Designing a minibinder against a spotted fever group NTPase

A tyrosine closes the target chain, offering a broad aromatic ring and a hydroxyl at one edge of the binding site. The rest of the site is mostly helical, with some strand and loop, and mixes hydrophobic side chains with charged ones. The target is an NTPase from the spotted fever group, possibly a single domain of it, and the binder is a helical minibinder of 75 residues. All the structures here are computer models, and every binding outcome is a prediction drawn from them, with nothing measured.

Target sequence: MIVHNEILQQIEETLNEKRFVTVSAFAGAGKTTLAIKYGDRQTQAKKKIVRFINTDSADKVLEAYRQLAKEFTIYVIDEKEENIIRLVHERIANLNSAILFIFDNVEDHKYIEPYLNSIINILNDKVQVIITTKNNNLSDDIENIILESFSKKEAILYLKKSLKNRLTRKILINY

Starting binder: GEERARAIVEAAATFDREDRLDLFLLAYFLPEEGEDPELLRVVVRFLRETSGSLFSTVASFAASSDNPLLKEFVQ

The two are predicted to dock like this:
Amino acid sequence: MIVHNEILQQIEETLNEKRFVTVSAFAGAGKTTLAIKYGDRQTQAKKKIVRFINTDSADKVLEAYRQLAKEFTIYVIDEKEENIIRLVHERIANLNSAILFIFDNVEDHKYIEPYLNSIINILNDKVQVIITTKNNNLSDDIENIILESFSKKEAILYLKKSLKNRLTRKILINY
Amino acid sequence: GEERARAIVEAAATFDREDRLDLFLLAYFLPEEGEDPELLRVVVRFLRETSGSLFSTVASFAASSDNPLLKEFVQ
């Protein structure tokens, strides 16, 4: 696997210092792989609760937050968008566990801007954000880690090579 | 094929956590290259049954995805 421990450590340090980090790359396979690997390390270590947010549109982000409200037993059926965001973030800020939001593959910053603005106003370090994007100029206010891109084909080849010692060659060759 | 996917999962029983995650990532990227999605189905079920906290990470990613294969297997 193309795993850059230095980059994972840089993500961790940036989140500890600034609570927010953007990971940008021209191709999606690297940043998706990195975000999943970082999230899993936090979940495995029981350091953070990790939640990926669908960012295909503003409506999809809000739908993801309605699902978060259900998960945390917050009644939001009659609430306006700004109240849903506030109620979810207030509940989460009061948890004993840190929470990492991963806004994956953000095409337009304004889809997530109200959510980021709400998180900024939380005065503790328990709510942290990774944004992944193809846009290396998504925001001037958030530390941006620029990742060397690799294609999905390159990711597949690397993964096949990484796993070949543990799987029979016949099985992997046909995949 | 299902027989080949089953053989991969049987080998995966000896994998450590990072290698199981690599297997998921391989299975995730293969359908977009025109390959059979059966590997993804088998690997996700394997992770759900055997790999608790790793599956929790995979499930959160799956819930945010528009990939219909992933949504099929998320609890």

At the start, the binder's first helix lies near the target's terminal Tyr175, its second runs past the target's Lys37, Ile156 and Leu163, and its fourth meets the strand carrying the target's Phe52. Each variant is made from the running best and compared with it.

1. What does A5G/D19N do, in the binder's first and second helices? Predicted affinity is far lower, and the starting design stays. Binder Ala5 has no lasting contact with the target, while Asp19 forms a salt bridge with the target's Arg166. The variant cannot be placed reliably, so its new contacts are unknown. Asparagine gives up the charge and glycine tends to loosen a helix, so either substitution could be responsible.

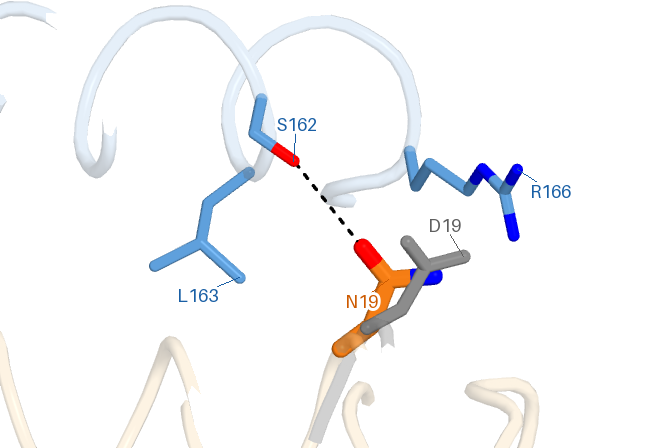
D19N is shown near the target's Ser162, Leu163 and Arg166, with the old side chain in gray, the new one in orange and target residues in blue. Here and below, any dashes link polar atoms that lie close in one sampled model; some don't hold up in repeat predictions, and the text doesn't count them.

2. How does L26K/D66F fare, in the second helix and a late loop? It ranks far lower and is dropped. Binder Leu26 rests against the target's Ile156, Leu159 and Lys160, and Asp66 hydrogen-bonds to the target's Asn54, though near the like charge of Asp56. No dependable complex emerges. Lysine would bring charge into a hydrophobic patch beside another lysine, and phenylalanine cannot keep the hydrogen bond, but the two effects cannot be separated.

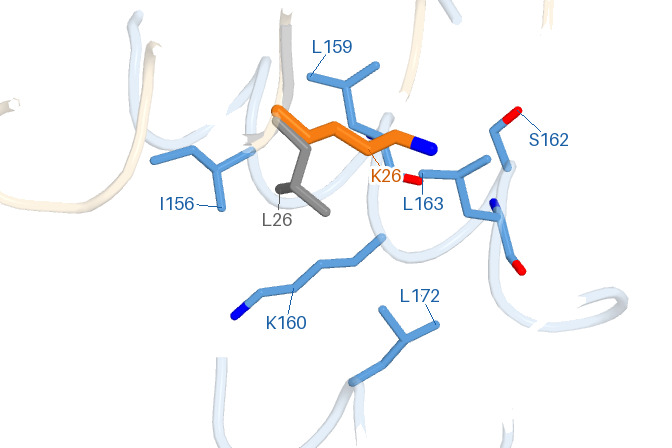
L26K is laid onto the earlier design's pose, near the target's Ile156, Leu159, Lys160 and Leu163.

3. What comes of A11R in the first helix? By the model, this variant is much less likely to bind, and it is set aside. Binder Ala11 only grazes the target's Arg166 and Leu167, and with arginine the binder's position becomes uncertain. A long, positive side chain probably finds too little room here, or is repelled by the target's arginine.

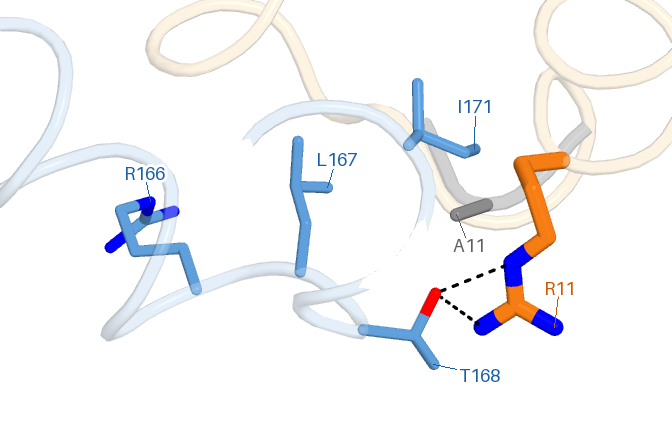
A11R is shown with the target's Arg166, Leu167, Thr168 and Ile171.

4. And A7Y/R17H, in the first and second helices? The modelled interface improves, and this variant becomes the running best. Binder Ala7 touches the target's Ile171, whereas Tyr7 finds no consistent partner. At binder position 17, arginine's salt bridge with the target's Asp40 gives way to histidine's hydrogen bonds with Asp40 and Gln44. Nearby, the backbone of binder Leu54 gains a hydrogen bond to the target's Gln44, and Thr57 to the backbone of the target's Gly39. Binder Leu26 trades the target's Ile156 for Leu163, and Phe29 and Leu30 lose some packing. The shorter histidine may let this polar region fit more closely, although neither substitution is tested alone.

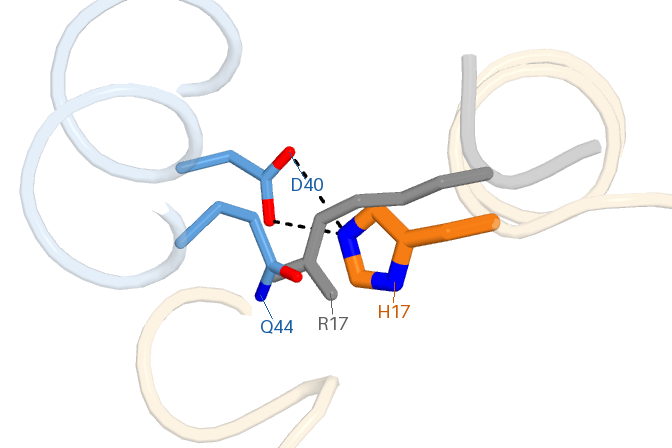
R17H is shown with the target's Asp40 and Gln44.

5. Where does F15Y/L30F, in the first loop and second helix, leave the design? It ranks far below the running best and goes no further. Binder Phe15 nestles against the target's Leu163, Arg166 and Leu167, while Leu30 just brushes the target's Lys160. The model settles on no clear arrangement for the variant. The added hydroxyl may sit poorly among leucines, or the new ring may crowd its neighbours.

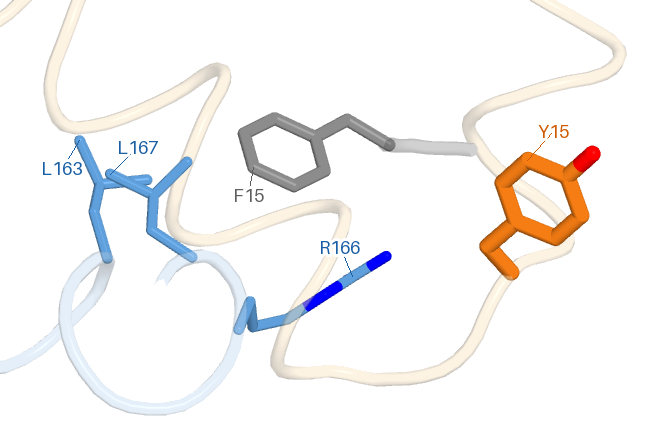
F15Y is laid onto the earlier design's pose, beside the target's Leu163, Arg166 and Leu167.

6. What happens with D22W in the second helix? Predicted affinity falls steeply, so the aspartate stays. Binder Asp22 forms a salt bridge with the target's Lys37, hydrogen-bonds to Ser162, and touches Leu159 and Leu163. The tryptophan variant has no trustworthy placement. Those leucines might seem to invite a hydrophobic ring, but the position appears to need a compact acid that can serve both polar partners.

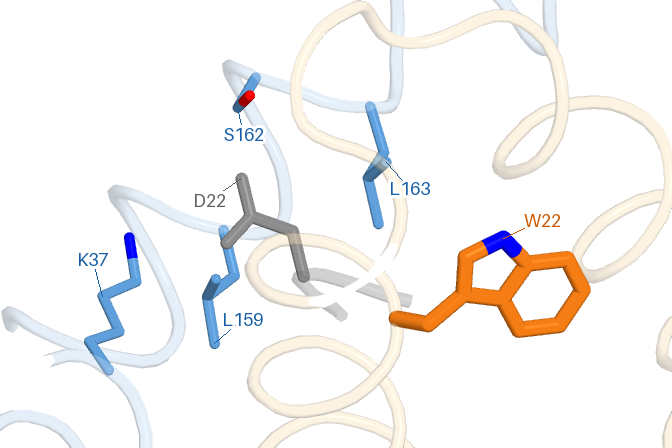
D22W is laid onto the earlier design's pose, among the target's Lys37, Leu159, Ser162 and Leu163.

7. How does the model respond to F61L in the fourth helix? It ranks the variant far lower, and phenylalanine is kept. Binder Phe61 lies against the target's Thr32, Ile36 and Phe52, and with leucine the docking is unresolved. Hydrophobicity alone seems insufficient: leucine is smaller and lacks the flat ring, so it probably leaves this space underfilled.

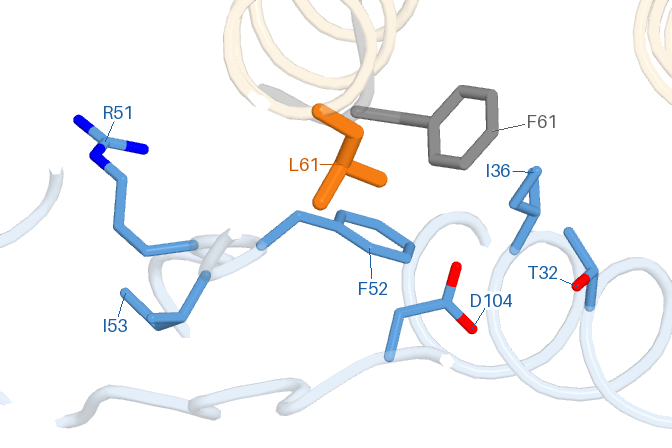
F61L is laid onto the earlier design's pose, near the target's Thr32, Ile36 and Phe52.

8. What about F29E/S60N, in the second and fourth helices? The modelled interface deteriorates, and the pair is discarded. Binder Phe29 contacts the target's Ala29 and Ile156; glutamate keeps Ile156 and hydrogen-bonds to Thr33. Binder Ser60 hydrogen-bonds to the target's backbone at Val50 and Phe52, whereas asparagine keeps only the Val50 bond and leans on Arg51. Binder Glu18 gains a salt bridge to the target's Arg41, and Thr57 exchanges the target's Gly39 for Asp40 as a hydrogen-bond partner. Meanwhile, binder Leu54 loses the target's Gln44, and Phe15 its Arg166. The new polar contacts apparently fail to repay the losses, though neither substitution can be singled out.

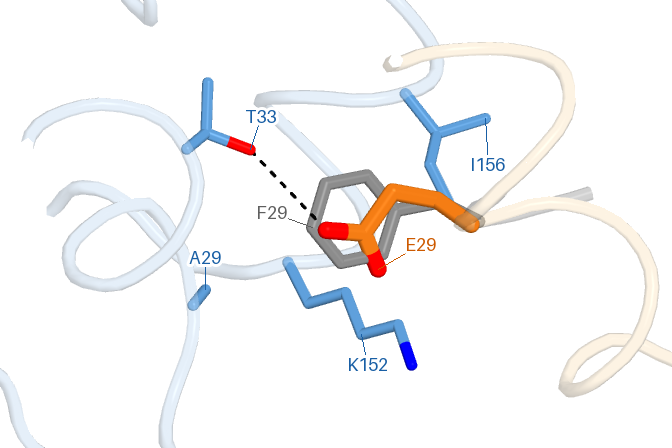
F29E is shown with the target's Ala29, Thr33, Lys152 and Ile156.

9. What follows from T57N in the fourth helix? Binding becomes far less likely by the model, and the running best is unchanged. Binder Thr57 sits against the target's Gly39 and Asp40, hydrogen-bonding to the Gly39 backbone and to Thr43. Asparagine yields no convincing complex. It can form hydrogen bonds too, but its polar atoms reach farther out, probably too far for so close an approach to the target's helix.

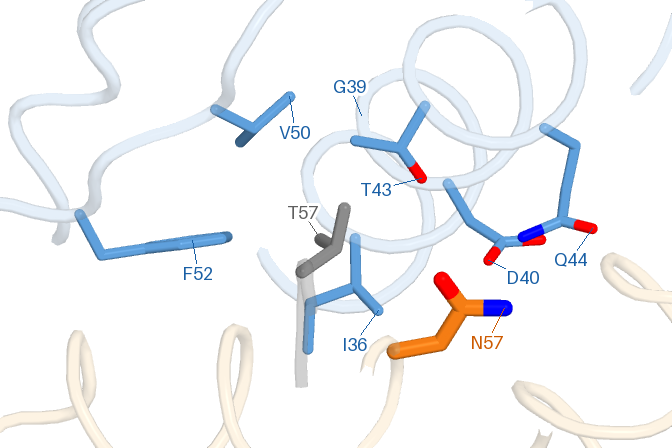
T57N is laid onto the earlier design's pose, near the target's Gly39, Asp40 and Thr43.

10. And T57H at the same position? This also ranks far lower and is dropped. Histidine removes the hydroxyl that the target's Gly39 and Thr43 engage, and again the binder's placement is uncertain. Taken together, the two variants suggest a tight spot suited to threonine's short, branched shape.

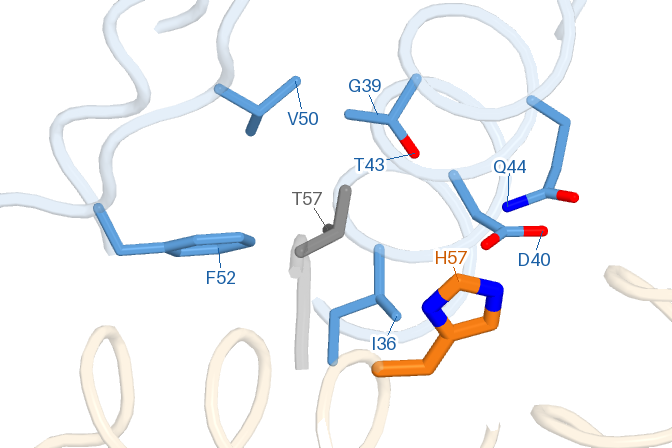
T57H is laid onto the earlier design's pose, near the target's Gly39, Asp40 and Thr43.

11. How does L26Q perform in the second helix? Predicted affinity is much lower, and leucine remains. In the running best, binder Leu26 meets the target's Leu159, Lys160 and Leu163; the glutamine variant cannot be positioned with confidence. Since even an uncharged polar residue fares badly, the patch seems to need a hydrophobic partner, which also fits the earlier variant carrying lysine here.

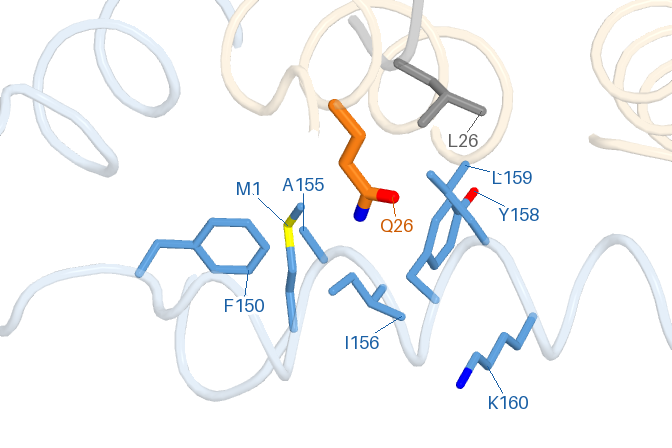
L26Q is shown with target residues including Ile156, Leu159 and Lys160.

12. What does F29A do, a turn farther along that helix? Predicted affinity is far higher, and this is the new running best. Alanine keeps phenylalanine's contact with the target's Ile156 and gives up the one with the target's Ala29. Binder Glu33 now rests against the target's Lys152, while Leu25 leaves the target's Lys37. The contacts alone hardly explain so large a gain. Perhaps a small, helix-favoring residue lets the binder seat better than either the ring or the charged glutamate tried earlier.

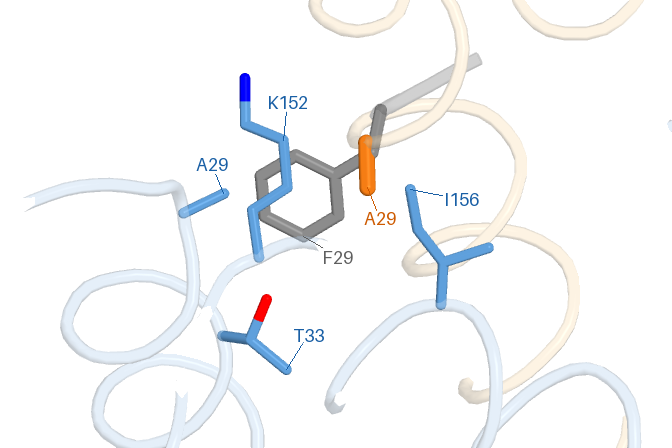
F29A is shown with the target's Ala29, Thr33, Lys152 and Ile156.

13. What is the effect of L25I, also in the second helix? The modelled interface deteriorates sharply, so leucine is retained. Binder Leu25 touches the target's Thr33 and Ile36. Isoleucine keeps Thr33 and reaches Lys37 and Leu159, but misses Ile36, and binder Glu33 loses its packing with the target's Lys152. The two side chains are the same size, so shape is the likely cause: branching next to the backbone may shift how the helix sits.

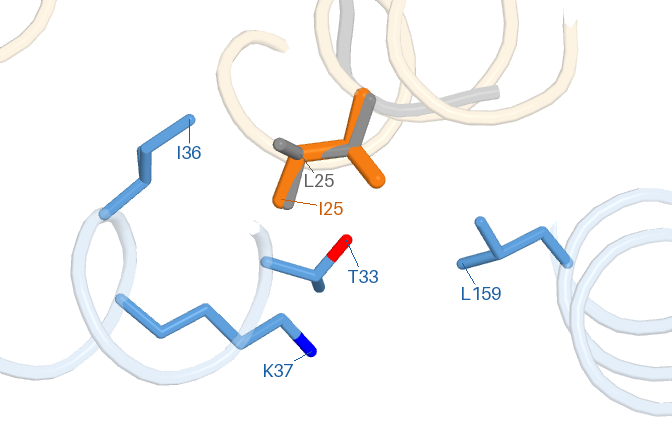
L25I is shown with the target's Thr33, Ile36, Lys37 and Leu159.

14. How does S64D turn out, at the end of the fourth helix? It ranks far lower and is not kept. Binder Ser64 lies against the target's Phe52, and its backbone hydrogen-bonds to the target's Asn54. With aspartate, no reliable complex is found. A larger, charged group pressed toward an aromatic ring would be poorly solvated and might pull that backbone bond apart.

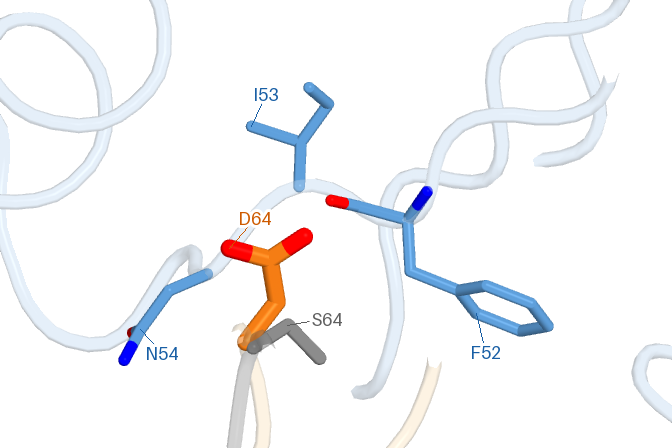
S64D is shown with the target's Phe52, Ile53 and Asn54.

15. What does P31E bring to the second helix? By the model, the variant is more likely to bind, and it becomes the running best. Neither proline nor glutamate at binder position 31 holds a contact with the target, but binder Arg4 gains a hydrogen bond to the target's Tyr175. The benefit is presumably indirect, perhaps because removing proline lets the helix relax.

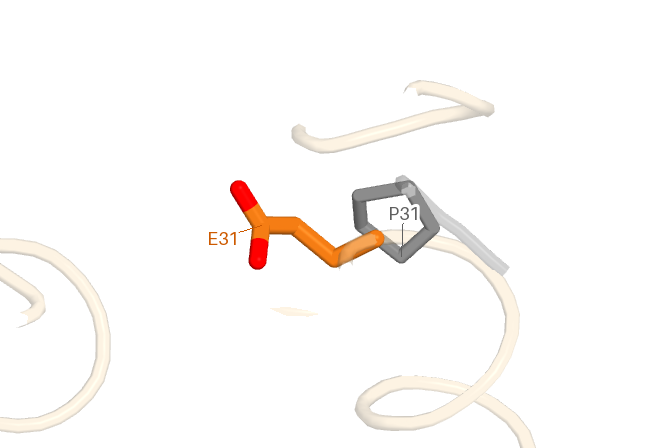
P31E is shown with no target residue close enough to be drawn.

The best design overall carries A7Y/R17H/F29A/P31E. It ranks far above the start, and its interface is predicted with confidence.

Final binder: GEERARYIVEAAATFDHEDRLDLFLLAYALEEEGEDPELLRVVVRFLRETSGSLFSTVASFAASSDNPLLKEFVQ

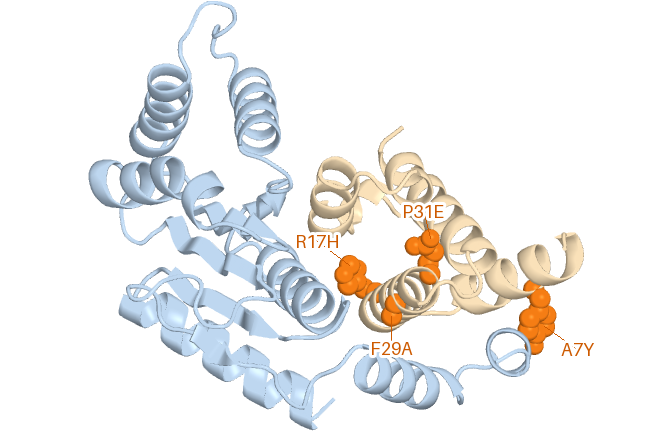
The whole final complex is shown with the target in pale blue, the binder in pale orange and the side chains that differ from the start as orange spheres.

What, then, does this target want? The predictions favor hydrophobic side chains of particular shapes: binder Leu25 against the target's Thr33 and Ile36, Leu26 on the patch around its Leu159 and Leu163, and aromatic Phe61 beside its Phe52. They favor a compact acid at binder position 22, facing the target's Lys37, and small hydroxyl-bearing residues at binder positions 57 and 64. Binder Phe15 and Asp19 by the target's Arg166, His17 by its Asp40 and Gln44, and Ser60 on its strand also look worth keeping, though each is tested only in a pair. In the final model, the target's Tyr175 is held by binder Arg4, Leu30, Asp36 and Leu39, none of them tested alone.

The predictions also favor alanine at binder positions 11 and 29, and glutamate over proline at 31. They weigh against polar groups at binder position 26, early branching at 25, a smaller aliphatic side chain at 61, and added bulk at 11, 22, 57 or 64.